A minibinder against 3-dehydroquinate dehydratase

The surface covered by this binder was an exposed strand of the target, together with the loops and short helical stretches beside it. The target was 3-dehydroquinate dehydratase from Streptomycetaceae, and the binder was a 77-residue miniprotein. All structures and binding effects here were model predictions, and experiments might show otherwise.

Target sequence: MSQSPALRVLVLNGPNLNLLGERDPALYGTATLADVTDNVTRLAKELDVAVDFAQHNSEGDVVDALQRARHDYDAVILNPGPLSHSSLPVRDVVHVISTPVVEVHISNVVSRGGYHEKLVTAPAAAAVICGCGIYGYELALRLIVQRYAPAAAADRQA

Starting binder sequence: MEVVFRTRDGTVVVINPDPALLEEELDDGSLDAEEVARLFAERLRARSGRVFDSVDAVFREAREAWREAQEEARRRR

Predicted starting complex, target first:
């Protein structure tokens, strides 16, 4: 039994994402955070990555989780929910911590005007993935492994 | 059909113009989501060969591409 996975990753979901699957199924489908957890856990086993999951409705709890990630994780997959449009505290913590953060949005954010045009947190992220549905979390994990895995001792890529 | 953008500071932005996820975003409900998504993908790809100053710049150009794709689809009706 292996006790030392290549990476440790936190999947962190912001406000209201605990309601995924309970709202407009025509827009977001019927997928839930449990589906995200199942899909990412399955992929993590294939890639030999340890993953933990958290969801918080409080901006402060999201910020605190990101601060703690410096110590406990090699990377974060963050879906900030509505905080993506408004939260300077989340942007600042993502900027300050050396832990890479990949920002994920289930929907495609390009059609909205006004308040929704800004992804305030995105400039600090290592990558932003949008419009891929819940598969965006799996894409984020694959990107993290490709870029940050110790076995990617990139010196050996053919 | 992901389209990948890069910024000068090294951020990577991935946008996937999936017609199923874009259908609710159409300005005009009579537009064909698959045709608009195809046109949008073409316009995103045309923009993706450059390095952008910021993530905000990527999304400004993506929104422009989205508006242009819908306008073109309207003209073809």
């Amino acid at each position: 039994m292996s006790q030392s996975p290549a990476l440790r990753v936190l999947v962190l979901n912001g406000p209201n994402l605990n309601l995924l699957g309970e709202r407009d199924p025509a827009l977001y489908g019927t997928a839930t955070l449990a589906d995200v957890t199942d899909n990412v856990t399955r992929l993590a086993k294939e890639l030999d990555v340890a993953v933990d999951f958290a969801q918080h409705n409080s901006e402060g709890d999201v910020v605190d989780a990101l601060q703690r990630a410096r110590h406990d994780y090699d990377a974060v997959i963050l879906n900030p929910g509505p905080l993506s449009h408004s939260s300077l505290p989340v942007r600042d913590v993502v900027h300050v911590i050396s832990t890479p953060v990949v920002e994920v949005h289930i929907s495609n954010v390009v059609s909205r005007g006004g308040y929704h045009e800004k992804l305030v947190t995105a400039p600090a992220a290592a990558a932003v993935i949008c419009g891929c549905g819940i598969y965006g979390y799996e894409l984020a994990l694959r990107l993290i492994v490709q870029r940050y895995a110790p076995a990617a001792a990139a010196d050996r890529q053919a | 059909m992901e389209v990948v953008f890069r910024t000068r500071d090294g951020t990577v932005v991935v946008i996937n113009p999936d017609p199923a996820l874009l259908e609710e975003e159409l300005d005009d409900g009579s537009l064909d989501a698959e045709e608009v998504a195809r046109l949008f993908a073409e316009r995103l790809r045309a923009r993706s060969g450059r390095v952008f100053d910021s993530v905000d710049a990527v999304f400004r150009e993506a929104r422009e591409a989205w508006r242009e794709a819908q306008e073109e689809a309207r003209r073809r009706r």

The binder's second strand paired with the target backbone from A126 to C130, while its helices lay over the target loop containing V110 and S111 and reached across to P123. Each variant was made from the best design so far, called the parent, and compared with it.

After the swap of L to Q at position 21, in the binder's first helix, predicted affinity improved. Leucine had rested against target G131. Glutamine kept that contact and added a hydrogen bond to the backbone of target I106, although binder E25 lost its bond to target S111. An amide probably suited this spot because it could satisfy exposed loop backbone, which leucine cannot do. This variant became the parent.

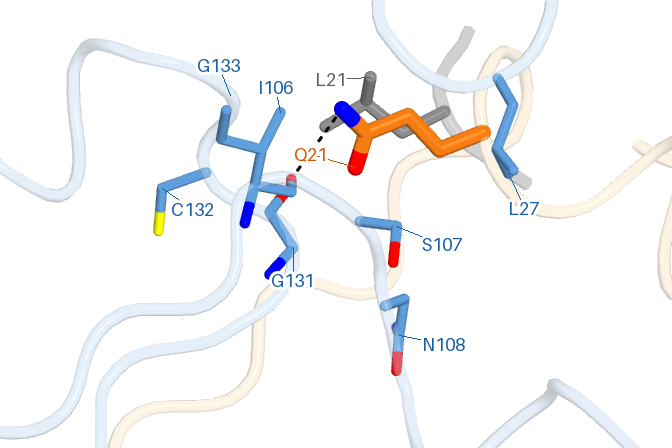
L to Q at position 21, with the old side chain gray, the new one orange, and target residues including I106, N108 and G131 blue. Dashes in these pictures mark polar contacts in a single prediction; the text goes by what most predictions agree on, which may be fewer bonds.

With T to G at position 11 and N to G at position 16, both in the pairing strand, the binder was predicted to bind better. Position 11 only grazed the target before and after. Position 16 gave up the asparagine's contacts with target G131 and C132 but kept its backbone bonds to N108 and C130. Removing side chains may have let the strand settle more comfortably, though neither swap could be credited alone. Both were carried forward.

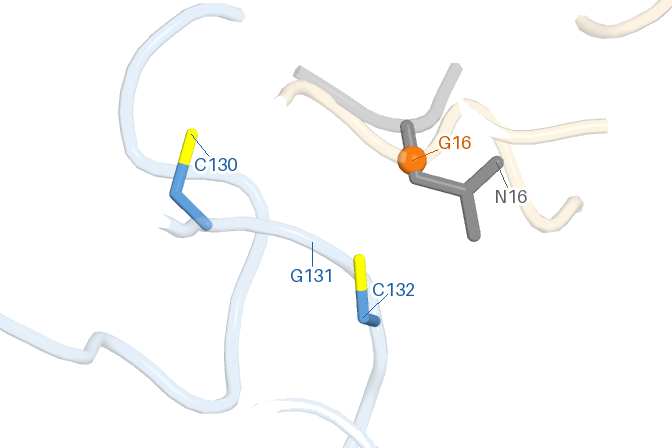
N to G at position 16, with target C130, G131 and C132.

Taken alone, V to I at position 55 gave a variant that the model suggested may well bind more tightly than the parent. In the third helix, valine had touched target A122 and P123, and isoleucine reached V128 as well. Binder D56 also came against target P123, and binder V12 gained a backbone bond with target A126. The extra carbon plausibly filled out this nonpolar patch, and the swap was kept.

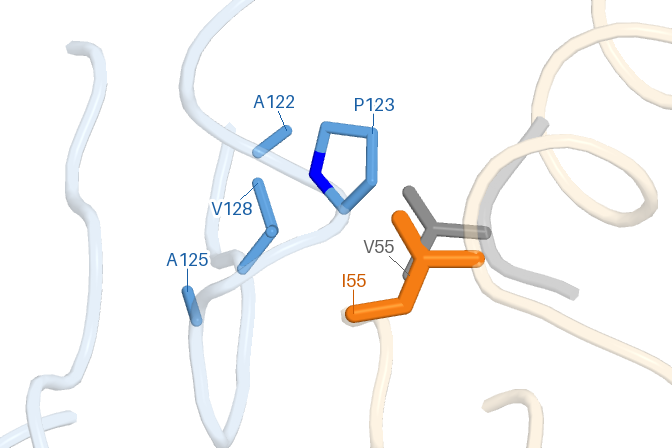
V to I at position 55, with target A122, P123 and V128.

The variant with V to W at position 14 and D to E at position 18 was a far weaker predicted binder than the parent. Tryptophan retained valine's strand bonds and its contact with target I129, and extended to L139. Loop position 18 stayed at the fringe of target G131. The bulky ring was the likelier culprit, but the swaps were not separated, and both were dropped.

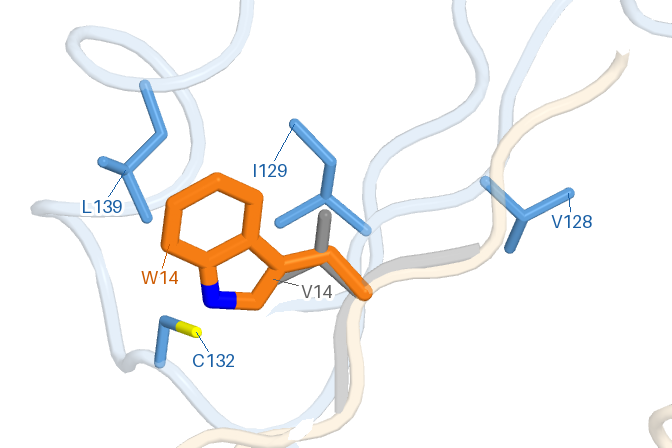
V to W at position 14, with target V128, I129 and L139.

The computed effect of I to F at position 15 was strongly detrimental. Both side chains lay against target V110 and C130, so the contacts did not explain the loss. Perhaps a rigid aromatic ring fitted poorly in a space that suited a branched aliphatic chain. Isoleucine stayed.

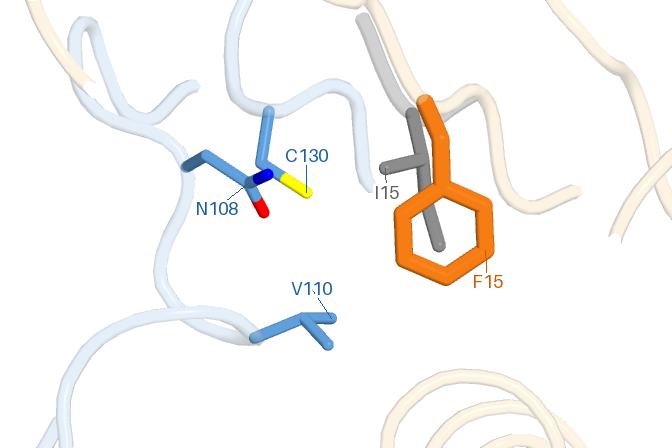
I to F at position 15, with target N108, V110 and C130.

Put simply, A to W at position 62 made the binder stick much less tightly in the model. From the third helix, alanine had touched only target V110, whereas tryptophan also met N108 and C130 and hydrogen-bonded to S111. However, binder I15 lost its hold on target V110 and C130, and binder F40 lost V110 too. The ring seemed to make its contacts by displacing its neighbors, and it was rejected.

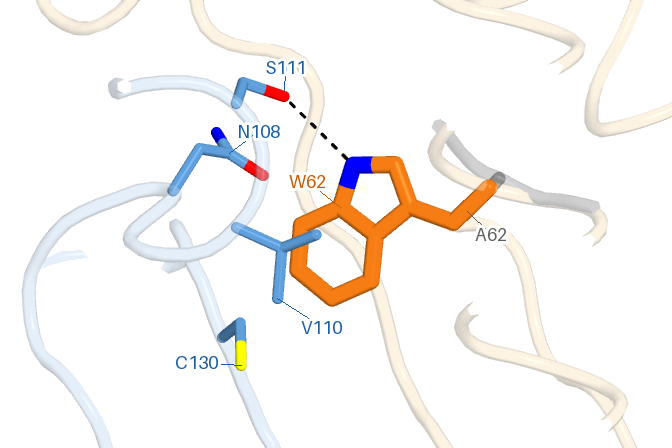
A to W at position 62, with target N108, V110, S111 and C130.

Predicted affinity fell sharply after G to L at position 16. Leucine preserved the backbone pairing with target C130 and added contacts with G131 and C132, but binder F59 lost touch with target C130. A side chain here may have nudged the binder out of its seat, or the backbone may have needed a shape that glycine adopts more easily. The parent was retained.

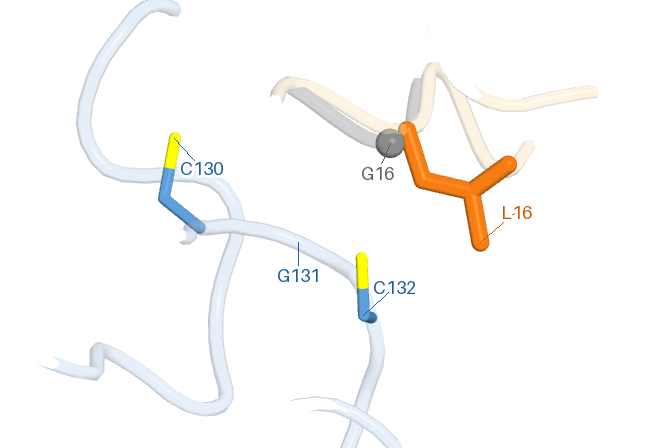
G to L at position 16, with target C130, G131 and C132.

When R to Q at position 63 was made, the binder was expected to bind worse. Arginine had lain against target E117, while glutamine touched V110 instead. Binder D56 and F59, in the same helix, lost contact with target P123 and C130 respectively. A long, positively charged side chain was probably the better partner for the acidic E117, and arginine remained.

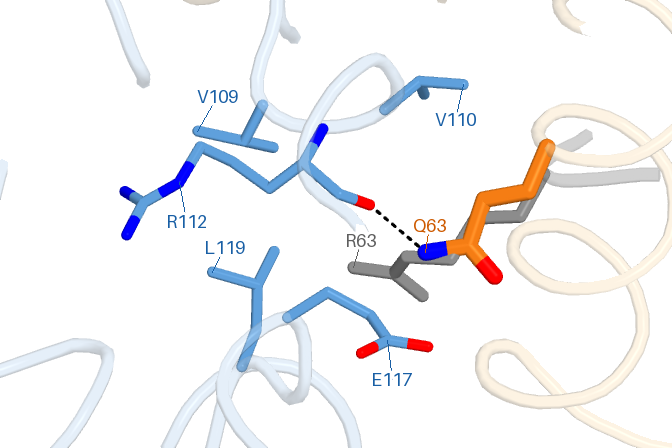
R to Q at position 63, with target V110, E117 and L119.

On its own, A to E at position 20 gave a variant predicted to bind about as tightly as the parent. Alanine, in the first helix, had just brushed target A26, and glutamate brushed A26 and L27. Binder D56 lost its contact with target P123, with no evident cost. The new charge probably remained mostly in solvent, and it was not adopted.

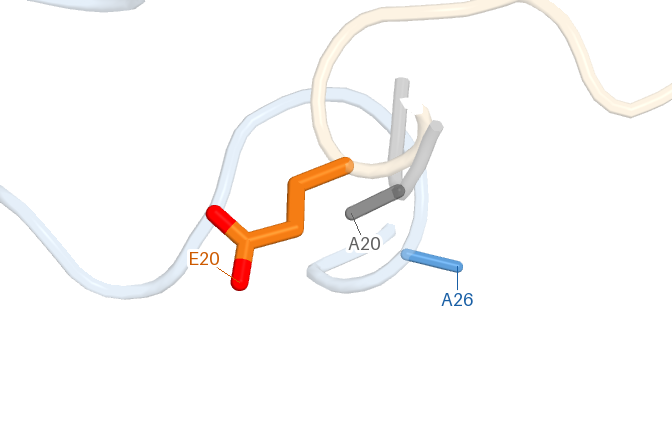
A to E at position 20, with target A26.

The variant with P to V at position 17 was a stronger predicted binder than the parent. At the end of the pairing strand, proline had only skimmed target N108 and G131, and valine skimmed just G131. The notable change was at binder Q21, which gained hydrogen bonds to the backbone of target I106 and N108. Releasing proline's backbone constraint may have positioned the following helix better. This became the new parent.

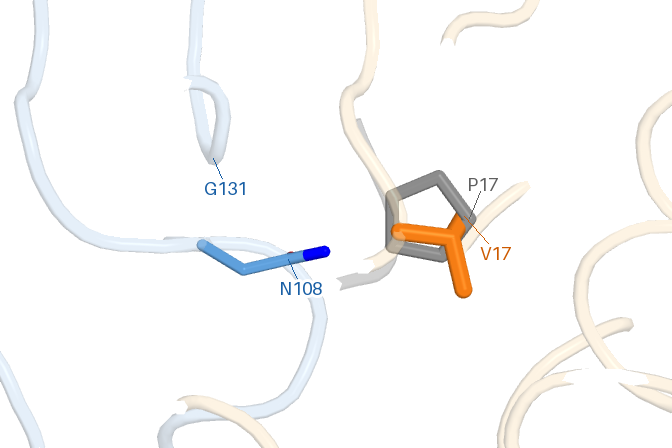
P to V at position 17, with target N108 and G131.

The modelled effect of V to S at position 14 together with E to Q at position 24 was detrimental. Serine kept the strand bonds and still touched target I129, while glutamine lay on target A26 as glutamate had. Serine offers less nonpolar surface than valine and favors strands less, which could explain the decline, but the contacts did not show which swap was responsible. Neither was kept.

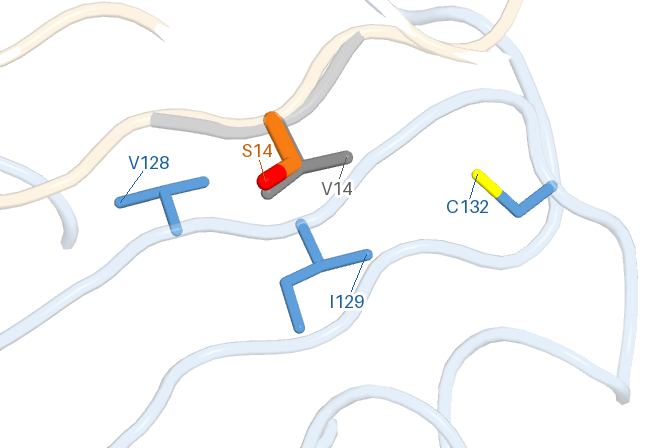
V to S at position 14, with target V128, I129 and C132.

In short, E to R at position 2 left the binder predicted to stick much as before. Glutamate, in the first strand, had been on the margin of target C132, Y135 and L139, and arginine settled against C132 and L139. Neither the closer contact nor the reversed charge seemed to matter at this edge, so the parent stood.

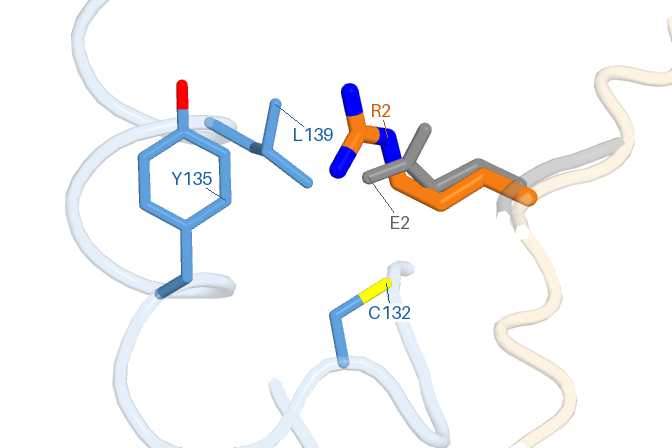
E to R at position 2, with target C132, Y135 and L139.

Computed affinity was reduced after G to I at position 11. Glycine had grazed target A126, and isoleucine made only glancing contact from A125 to A127. Binder Q21 and F59 picked up contacts elsewhere, but binder V12 lost its backbone bond with target A126, and binder I55 came away from target P123 and V128. The added bulk may have pried up this end of the interface, and glycine was kept.

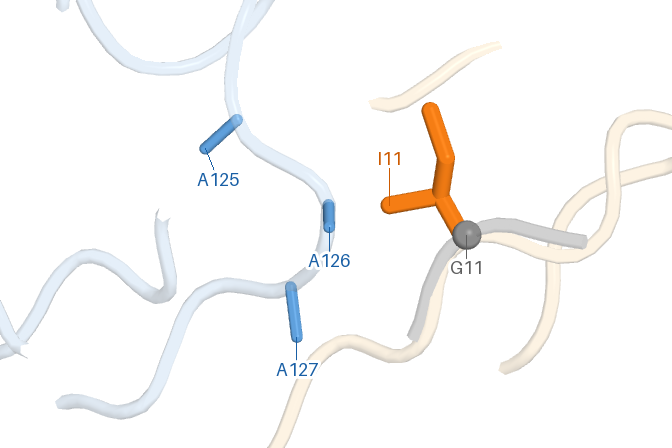
G to I at position 11, with target A125, A126 and A127.

With V to L at position 12, the binder was predicted to bind about equally well. Valine had formed backbone bonds with target A126 and V128. Leucine kept the pairing with V128, lost that with A126, and reached target L143. The new nonpolar contact may have offset the lost bond, and the swap was not taken up.

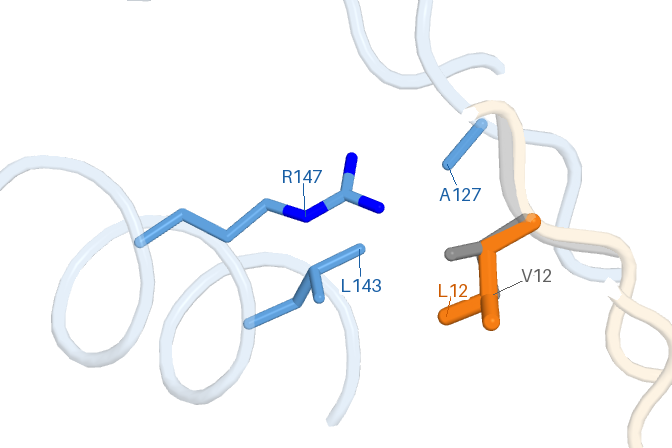
V to L at position 12, with target A127, L143 and R147.

By itself, E to Q at position 25 gave a variant that, by the model, may well bind as tightly as the parent. Both side chains lay against target S111 and R112 from the first helix. Despite the neighboring arginine, the negative charge apparently contributed little, perhaps because water screened it. The parent was unchanged.

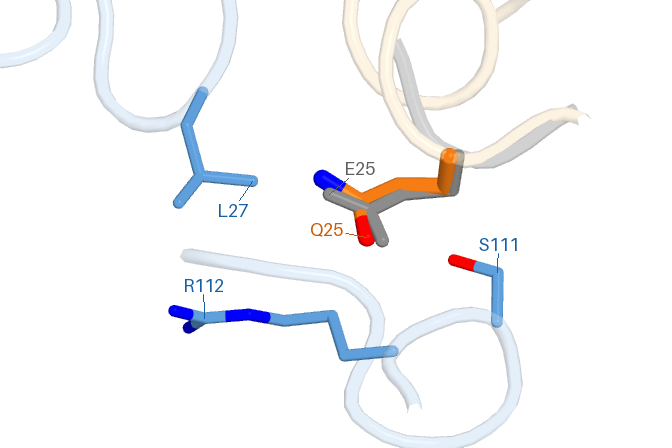
E to Q at position 25, with target L27, S111 and R112.

The variant with G to T at position 16 was a much weaker binder than the parent in the prediction. Threonine kept the backbone bonds to target N108 and C130 and pressed on G131 and C132, while binder F59 again lost target C130. A smaller, polar residue thus behaved like leucine, suggesting that the trouble lay in having a side chain there at all. It was discarded.

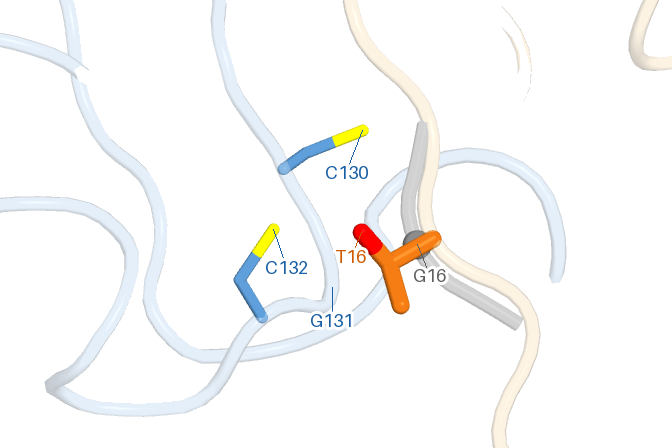
G to T at position 16, with target C130, G131 and C132.

The predicted effect of E to L at position 2 was essentially neutral. Leucine rested on target C132, which glutamate had only approached. With acidic, basic and nonpolar residues all faring alike, this position appeared to carry little of the interface, and glutamate stayed.

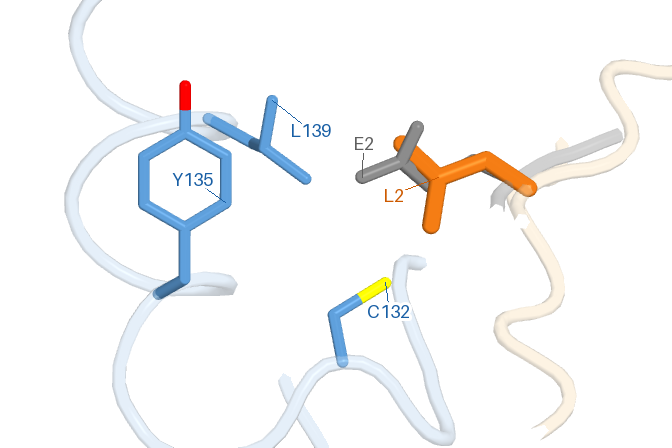
E to L at position 2, with target C132, Y135 and L139.

The best design overall carried T to G at position 11, N to G at 16, P to V at 17, L to Q at 21 and V to I at 55. It was predicted to bind far better than the starting design, and its interface was modelled with confidence.

Final binder sequence: MEVVFRTRDGGVVVIGVDPAQLEEELDDGSLDAEEVARLFAERLRARSGRVFDSIDAVFREAREAWREAQEEARRRR

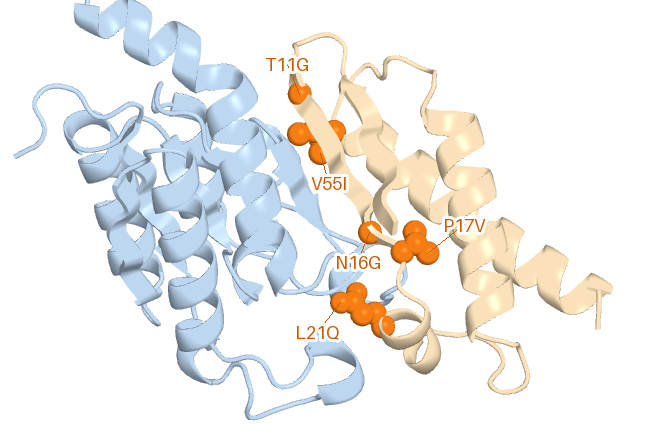
The whole final complex, with the target pale blue, the binder pale orange, and side chains that differ from the start as orange spheres.

The predictions favored a binder that paired closely with the target strand from A126 to C130, through the backbone of binder positions 12, 14 and 16. Along that binder strand they favored glycine at 11 and especially 16, isoleucine over phenylalanine at 15, and valine over proline at 17. Valine looked the safest choice at 14, although its replacements were tried only alongside other swaps. The nonpolar surface around target V110, P123 and V128 suited binder F40, I55 and F59, with a small residue at 62. The polar contacts they favored were glutamine at 21, bonding to the backbone of target I106 and N108, and arginine at 63 beside target E117. Binder positions 2, 20 and 25 tolerated the swaps tried. Above all, the predictions argued against added bulk at 15, 16 and 62, even where it brought new contacts.